Minibinder variants against an Lcl C-terminal domain-containing protein

A phenylalanine on a loop of the target meets side chains from two helices of this 70-residue minibinder. The target is an Lcl C-terminal domain-containing protein from Gammaproteobacteria. Every gain, loss and tie described here, like every structure, is computed rather than measured.

Target sequence: MKTLSTMATLLALSLPVMAQECASDIMRTAPNLRYVYSTQGTVKDLHTGLTWMRCTFGKEWNAEQGRCTGQAQPLRWQAALQEVQAINHPGSRHRLHQFAGVKQWRMPNIKELSSLTEQACFAPAANETAFASGLVTEVGNYAAYLWSNTTRIEREEAWTWDAINGEIYAYSIHAHEMGLLLVADE

Starting binder sequence: NEDEKMKERIERHGRRLVLYVKKIKDPEERYERFRELVRKMFQLDLDEIEERFGMDLEDLVKYLYDKFVK

Predicted starting complex, target first:
Amino acid sequence: MKTLSTMATLLALSLPVMAQECASDIMRTAPNLRYVYSTQGTVKDLHTGLTWMRCTFGKEWNAEQGRCTGQAQPLRWQAALQEVQAINHPGSRHRLHQFAGVKQWRMPNIKELSSLTEQACFAPAANETAFASGLVTEVGNYAAYLWSNTTRIEREEAWTWDAINGEIYAYSIHAHEMGLLLVADE
Amino acid sequence: NEDEKMKERIERHGRRLVLYVKKIKDPEERYERFRELVRKMFQLDLDEIEERFGMDLEDLVKYLYDKFVK
């Protein structure tokens, strides 16, 4: 038995993650039946007709565990758009190219992100079954704020959706690195 | 203007948290639960809240509890 090998394995500790909080006397707005679940790492939202990746960019879908694993990768807003272009580029070798058989992925607008809000819950303020460990609730991780392509151009800001509490707020596109959750039309 | 928007956000979520503790009748239990919820709700904001408003977590909890729960 090699004790040093087991020591390295045991150092793969889970990062602190906030458990979701829900109020029992508030009606659910994003219940489980709102979504169609894919073992390939997507959900279709029957309310909007949109298909979402289940994992924030940087996390990876694990089909055996039925959840997202790893760490989200926050990006500057323009870098997030460049990542989308790289994902969609014809002949791309990007690991998300044509993810789950979907031809084109994009950055959501703020209305699309805001539609994900589960009003009865926070941490995350969304359906946890649909986004199985894919929304960021790890302590101290700013990838919990998700970029949209809805801008306030005169202020050089883009609107974000906070996956912890469901709030929207505009942030400078130059000063912040935030998460990216990808969406597709059908 | 940005301080005012952040204060509005803080208070909106403080009011929201009342719904999570309103059925707890014991005042000490209610305060302790409310503190935990504030910590979760604002954990990414705490440094900025302290910078802008001079309130650490315990100050923020007391502020919101006194305003919306008590």

That phenylalanine is target Phe122. In the starting design it touches Leu17 and Tyr20 of binder helix 1, and Leu37 and Met41 of helix 2. The site also includes the target's loop from Met18 to Ile26, a stretch from Val139 to Tyr145, and the strands and turn from Asp162 to Tyr171. Each mutant is made from, and compared with, the best design so far, which is initially the starting design.

1. M41W replaces a methionine on binder helix 2 that rests against target Phe122 and Asn165. The mutant is a poorer predicted binder. It has no reliably modelled position on the target, so its contacts are unknown. A rigid indole may be too bulky for a space that suits the slender, flexible methionine.

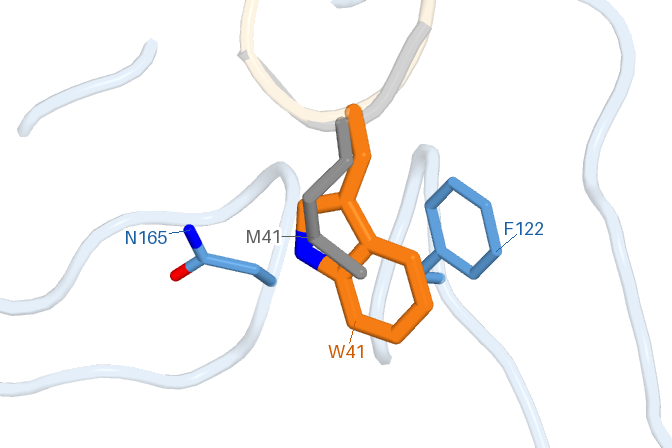
M41W laid onto the earlier design's pose, with the old side chain in gray, the new one in orange, and target Phe122 and Asn165 in blue. Each close-up shows one of several predicted models, with close polar atoms joined by dashes; some don't hold up in repeat predictions, and the text doesn't count them.

2. Y20R changes a helix 1 tyrosine that lies across target Glu21, Cys22, Ala23 and Phe122 and hydrogen-bonds to the backbone of Ala120. The calculation disfavors the mutation and gives no dependable complex. Although Glu21 is nearby, a flexible, charged side chain is probably a poor cover for this largely nonpolar patch.

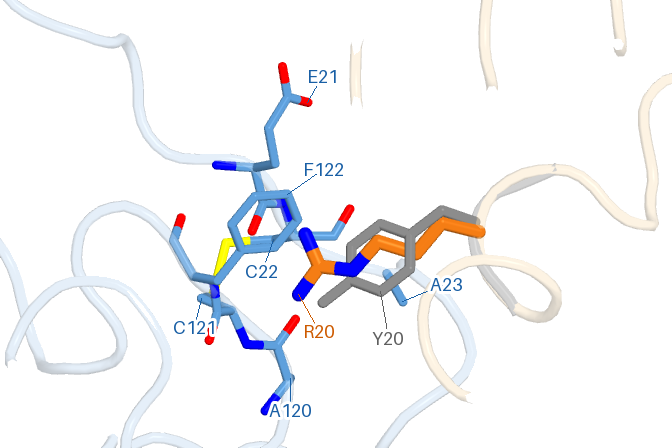
Y20R laid onto the earlier pose, with target Glu21 to Ala23 and Ala120 to Phe122.

3. K40D reverses a charge on helix 2. The lysine lies along target Met18 and Glu21, forms a salt bridge with Glu21 and hydrogen-bonds to the Ala19 backbone. This mutant ranks far worse, and its placement is uncertain. Aspartate would be expected to repel Glu21, and it cannot donate the hydrogen bond.

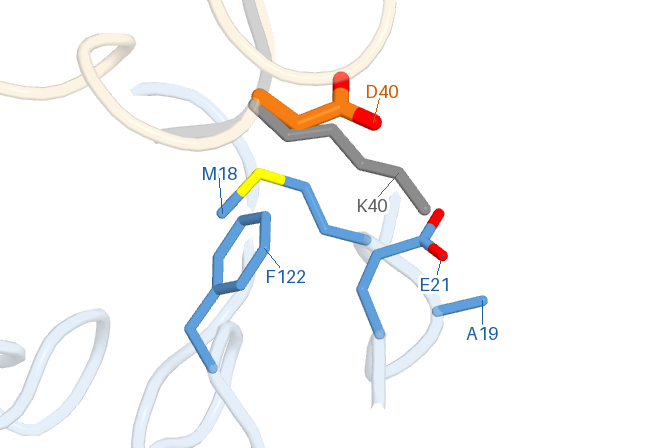
K40D laid onto the earlier pose, with target Met18, Ala19, Glu21 and Phe122.

4. L37K puts a lysine in place of the helix 2 leucine that contacts target Glu21 and Phe122. The result is a far poorer predicted binder, with no trustworthy bound arrangement. Burying a charge against the phenyl ring likely costs more than any pairing with Glu21 could return.

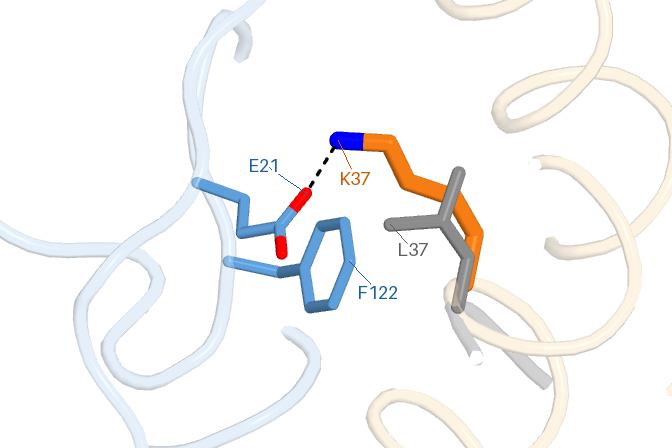
L37K beside target Glu21 and Phe122.

5. L37H exchanges the same leucine, next to target Glu21 and Phe122, for histidine. It is strongly disfavored by the calculation, and the binding geometry is unresolved. Histidine is mostly uncharged but still polar, so together with L37K this suggests that the position needs a nonpolar side chain of about leucine's shape.

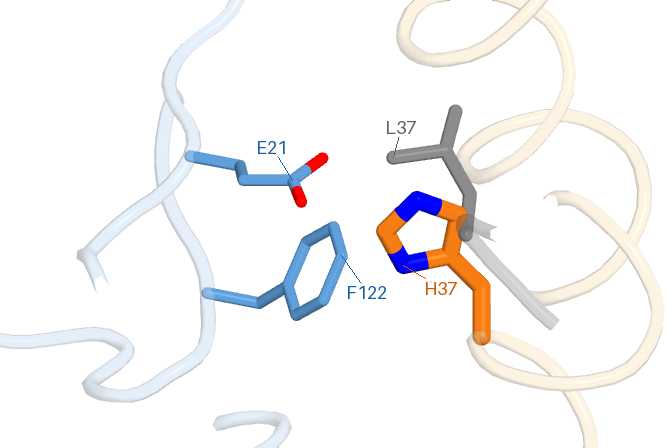
L37H beside target Glu21 and Phe122.

6. Y20L removes the binder ring that covers target Glu21 to Ala23 and Phe122, along with its hydrogen bond to Ala120. The mutant ranks about the same and is not carried forward. Leucine touches only target Ala23. Elsewhere, binder Glu2 gains a salt bridge with target Arg155, while binder Asp45 approaches the like charge of target Asp162. Position 20 seems to tolerate a smaller nonpolar group better than a charged one.

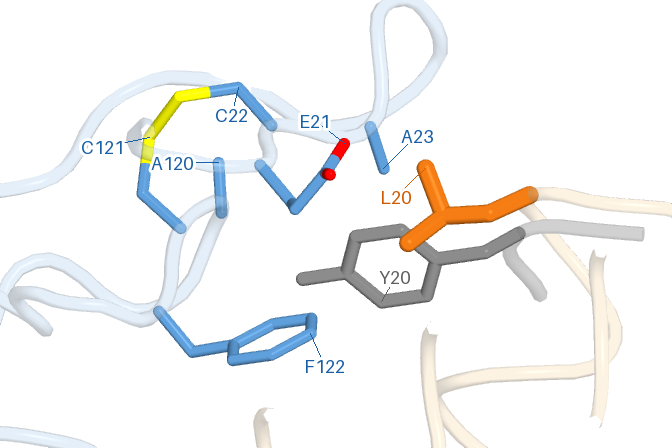
Y20L with target Glu21 to Ala23 and Ala120 to Phe122.

7. K40Y substitutes tyrosine for the binder lysine that engages target Met18, Ala19 and Glu21. The mutant ranks far worse and cannot be placed with confidence. Since tyrosine brings no negative charge, repulsion is probably only part of the problem with K40D, and losing the lysine's amine may matter in both.

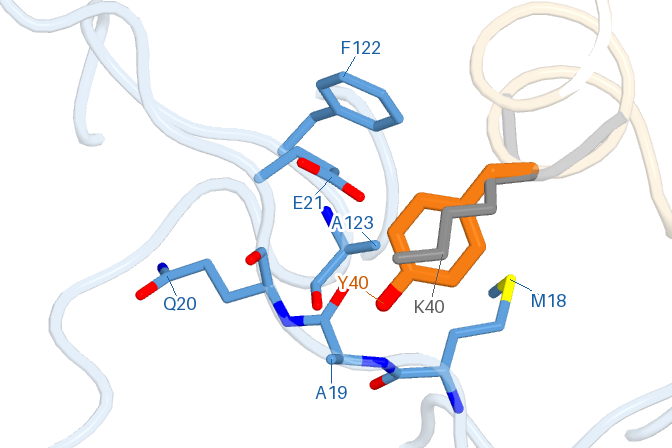
K40Y laid onto the earlier pose, with target Met18 to Glu21, Phe122 and Ala123.

8. Y20F takes the hydroxyl off binder Tyr20, which bonds to the target's Ala120 backbone while its ring meets Glu21, Cys22, Ala23 and Phe122. The ranking is essentially unchanged, so tyrosine stays. Phenylalanine keeps the ring contacts and loses the hydrogen bond, which appears to bring little net benefit.

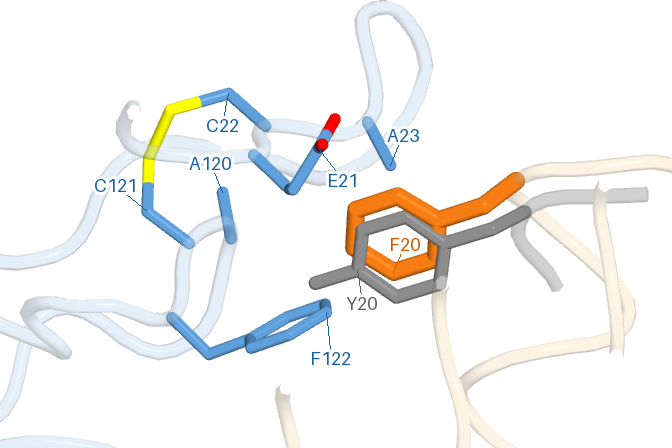
Y20F with target Glu21 to Ala23 and Ala120 to Phe122.

9. D45Q turns a helix 2 aspartate, hydrogen-bonded to target Tyr145, into a longer, neutral amide. The mutant is a better predicted binder and becomes the best design so far. Gln45 bonds to both Tyr145 and Asp162 on the target's strands, though binder Glu36 now sits near the like charge of target Glu21. The likely gain comes from offering Asp162 a hydrogen-bond donor instead of another acid.

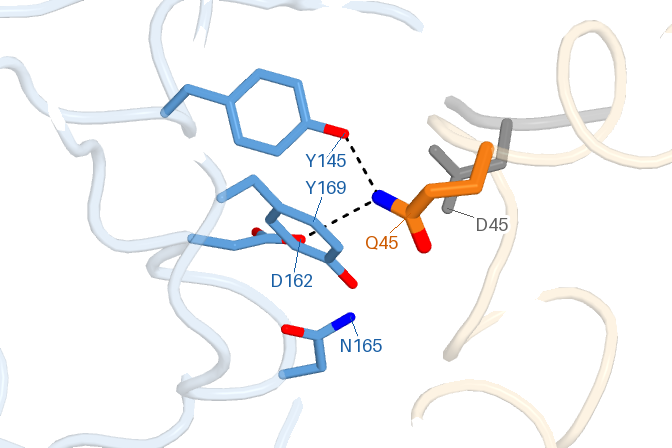
D45Q with target Tyr145, Asp162, Asn165 and Tyr169.

10. Q43V shortens a helix 2 glutamine that touches target Met18 and Val139 and, in this design, hydrogen-bonds to the Gly140 backbone. The calculation favors it, and it is carried forward with D45Q. Valine gives up the hydrogen bond but keeps both hydrophobic neighbors, which plausibly prefer a nonpolar partner. Among other shifts that may contribute, binder Glu2 pairs with target Arg152, binder Gln45 reaches target Tyr169, and binder Glu36 is no longer close to target Glu21.

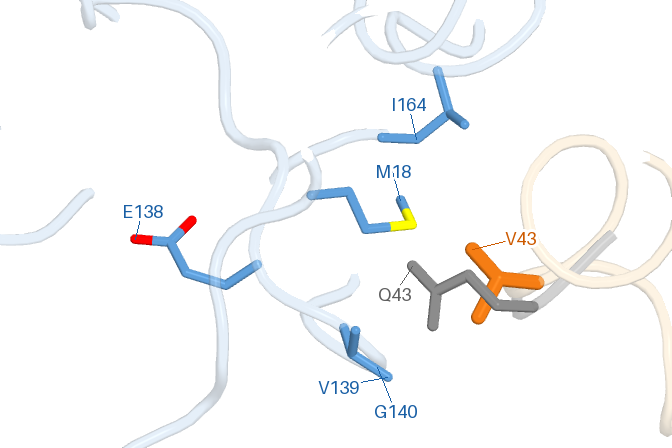
Q43V with target Met18, Glu138 to Gly140 and Ile164.

11. L44W enlarges a helix 2 leucine that sits against target Gly140, Tyr142 and Tyr145, with a backbone hydrogen bond to Tyr145. This is a much poorer predicted binder. Tryptophan adds contacts with target Asn141 and Ala144, but the backbone bond is gone. Despite some gains elsewhere, binder Met41 loses its bond to target Asn165, and binder Glu2 its salt bridges. The large ring may be shifting the whole binder.

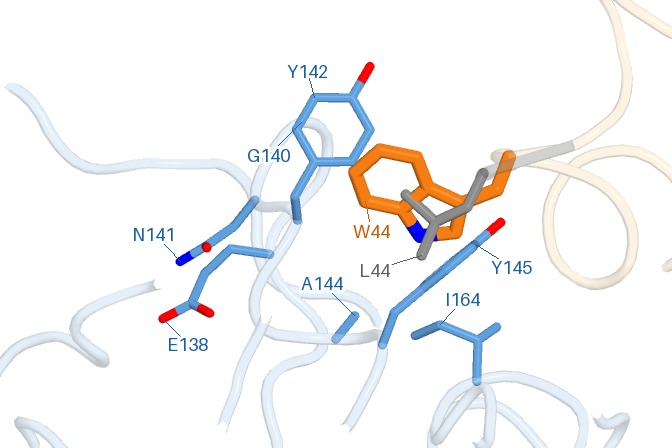
L44W with target Gly140 to Tyr142, Ala144, Tyr145 and Ile164.

12. R33L replaces a helix 2 arginine that forms a salt bridge with target Glu21. The mutant ranks worse. Leucine makes no lasting contact with the target, and binder Arg9 stops packing against target Glu167. Loss of the charge pair may contribute, as may loss of arginine's long reach.

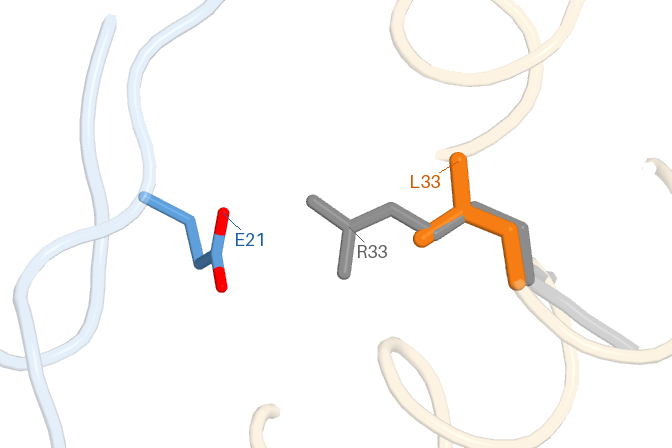
R33L with target Glu21.

13. L44K introduces a charge where the binder leucine meets target Gly140, Tyr142 and Tyr145. The calculation disfavors it by a wide margin. Lysine hydrogen-bonds to the backbone of target Asn141 and lies against Tyr145 and Ile164. That bond probably cannot repay the lost packing and the cost of drawing an amine out of water.

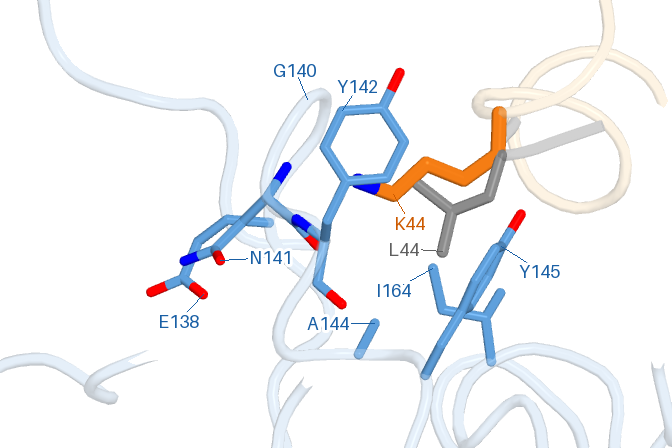
L44K with target Gly140 to Tyr142, Ala144, Tyr145 and Ile164.

14. Q45S trims binder Gln45, which now hydrogen-bonds to target Tyr145, Asp162 and Asn165 and leans on Tyr169. The result is a poorer predicted binder. Serine only grazes Tyr145 and Tyr169. Being neutral and polar is apparently not enough here, as the side chain must also span the gap to its partners.

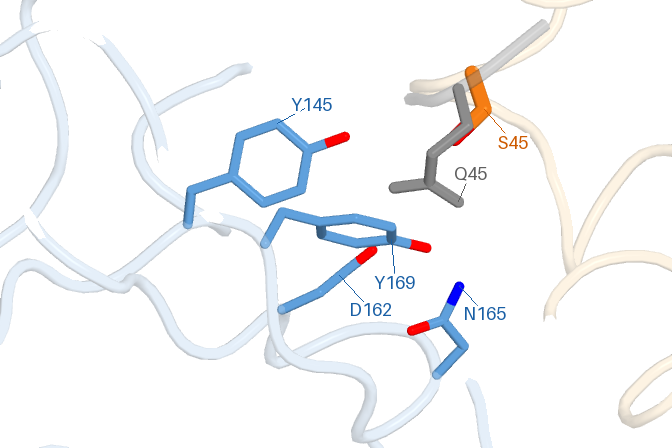
Q45S with target Tyr145, Asp162, Asn165 and Tyr169.

15. L44P places proline in helix 2, at the leucine that contacts target Gly140, Tyr142 and Tyr145. It ranks worse than the best design so far. Proline touches only target Ile164, and binder Glu2 loses its salt bridges, although binder His13 gains a bond to target Asn165. The small ring likely leaves the patch underfilled and may strain the helix.

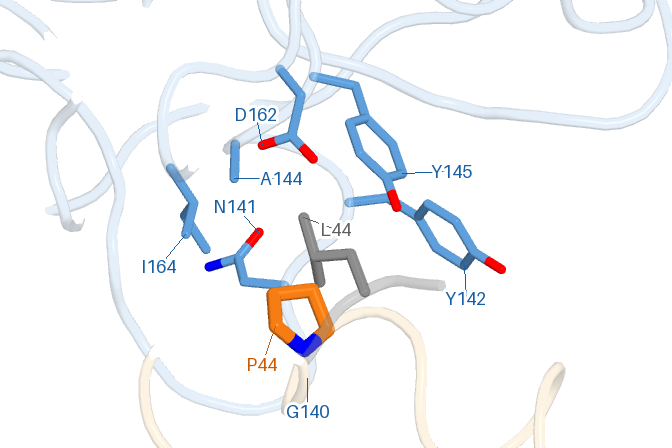
L44P with target Gly140 to Tyr142, Tyr145, Asp162 and Ile164.

16. K40F sets a phenyl ring where the binder lysine touches target Met18 and bonds to Ala19 and Glu21. The mutation is heavily disfavored by the calculation, and no convincing complex emerges. As with tyrosine, a ring near Met18 seems no substitute for a flexible chain ending in a positive charge.

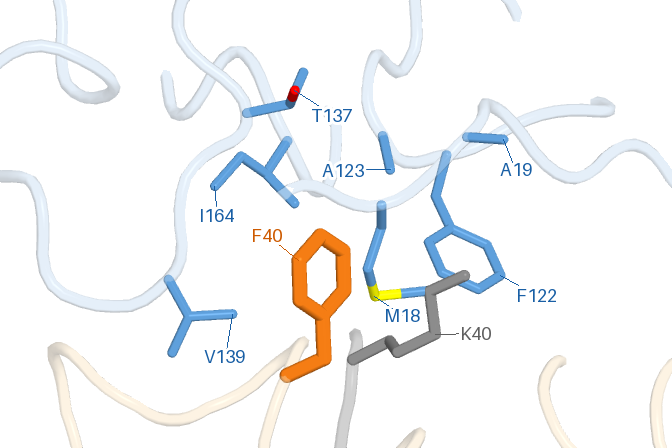
K40F with target Met18, Ala19, Phe122, Val139 and Ile164.

17. Y20F is now made in the design carrying D45Q and Q43V, where the tyrosine still covers target Glu21 to Ala23 and Phe122 and bonds to Ala120. The mutant ranks better, and the mutation is kept. Phenylalanine retains the ring contacts without the hydrogen bond, and binder Leu44 gains contact with target Ile164. The local contacts match those of mutant 8 and do not explain the different outcome, which may depend on the changes in helix 2.

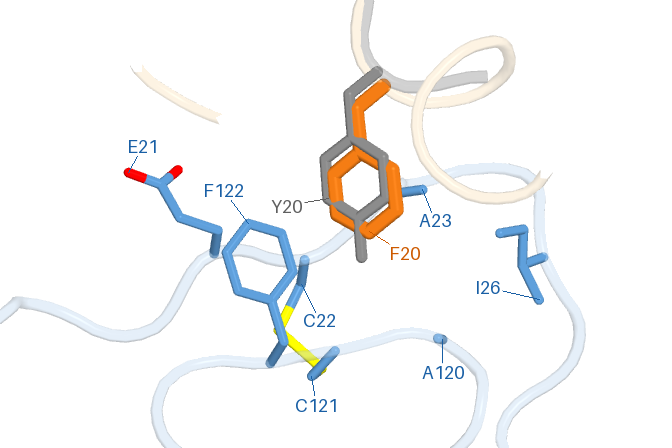
Y20F with target Glu21 to Ala23, Ile26 and Ala120 to Phe122.

18. R33K swaps the binder arginine paired with target Glu21 for lysine. The mutant is a far poorer predicted binder. Lysine keeps the salt bridge, yet binder Arg9 on the other helix loses its contacts with target Glu167 and Ile168. Contacts at position 33 do not explain why this fares worse than R33L. Both mutations disturb Arg9, so arginine may help to set the binder's orientation.

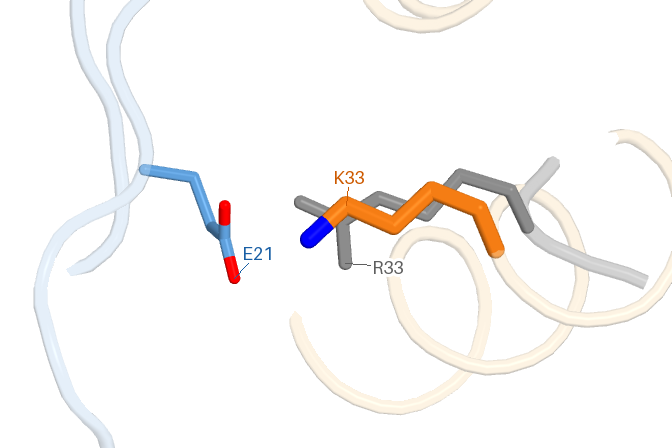
R33K with target Glu21.

The best design overall is mutant 17, which carries Y20F, Q43V and D45Q. It ranks far better than the starting design, and its interface is predicted with confidence.

Final binder sequence: NEDEKMKERIERHGRRLVLFVKKIKDPEERYERFRELVRKMFVLQLDEIEERFGMDLEDLVKYLYDKFVK

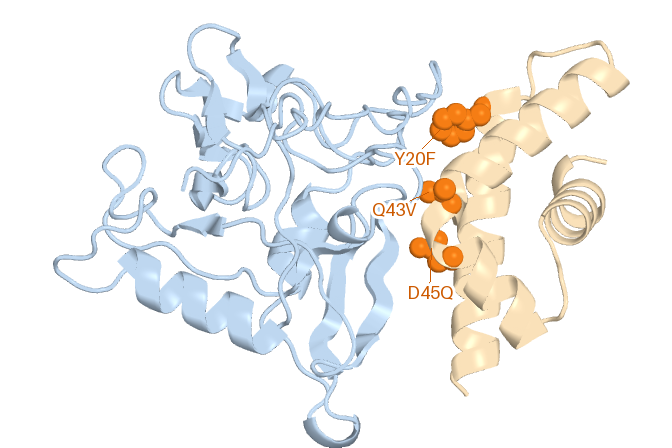
The whole final complex, with the target in pale blue, the binder in pale orange and the side chains changed by Y20F, Q43V and D45Q as orange spheres.

The predictions favor a binder that surrounds target Phe122 with nonpolar side chains: phenylalanine at 20, leucine at 37 and methionine at 41. Phenylalanine's advantage over tyrosine appears only alongside the other two mutations. Target Glu21 is best served by binder Lys40 and Arg33, and at 33 a positive charge alone is not sufficient. Further along helix 2, the preference is for a small hydrophobe at 43, leucine at 44 against target Tyr142, Tyr145 and Ile164, and a neutral amide at 45 long enough to reach target Asp162. Binder Arg9, Arg12, His13, Arg16 and Leu17 also line the modelled interface, but these mutants do not test them.

The calculation disfavors arginine at 20, polar groups at 37, an acid or an aromatic ring at 40, and tryptophan's bulk at 41 or 44. It also counts against lysine or proline at 44, and against a short or acidic side chain at 45.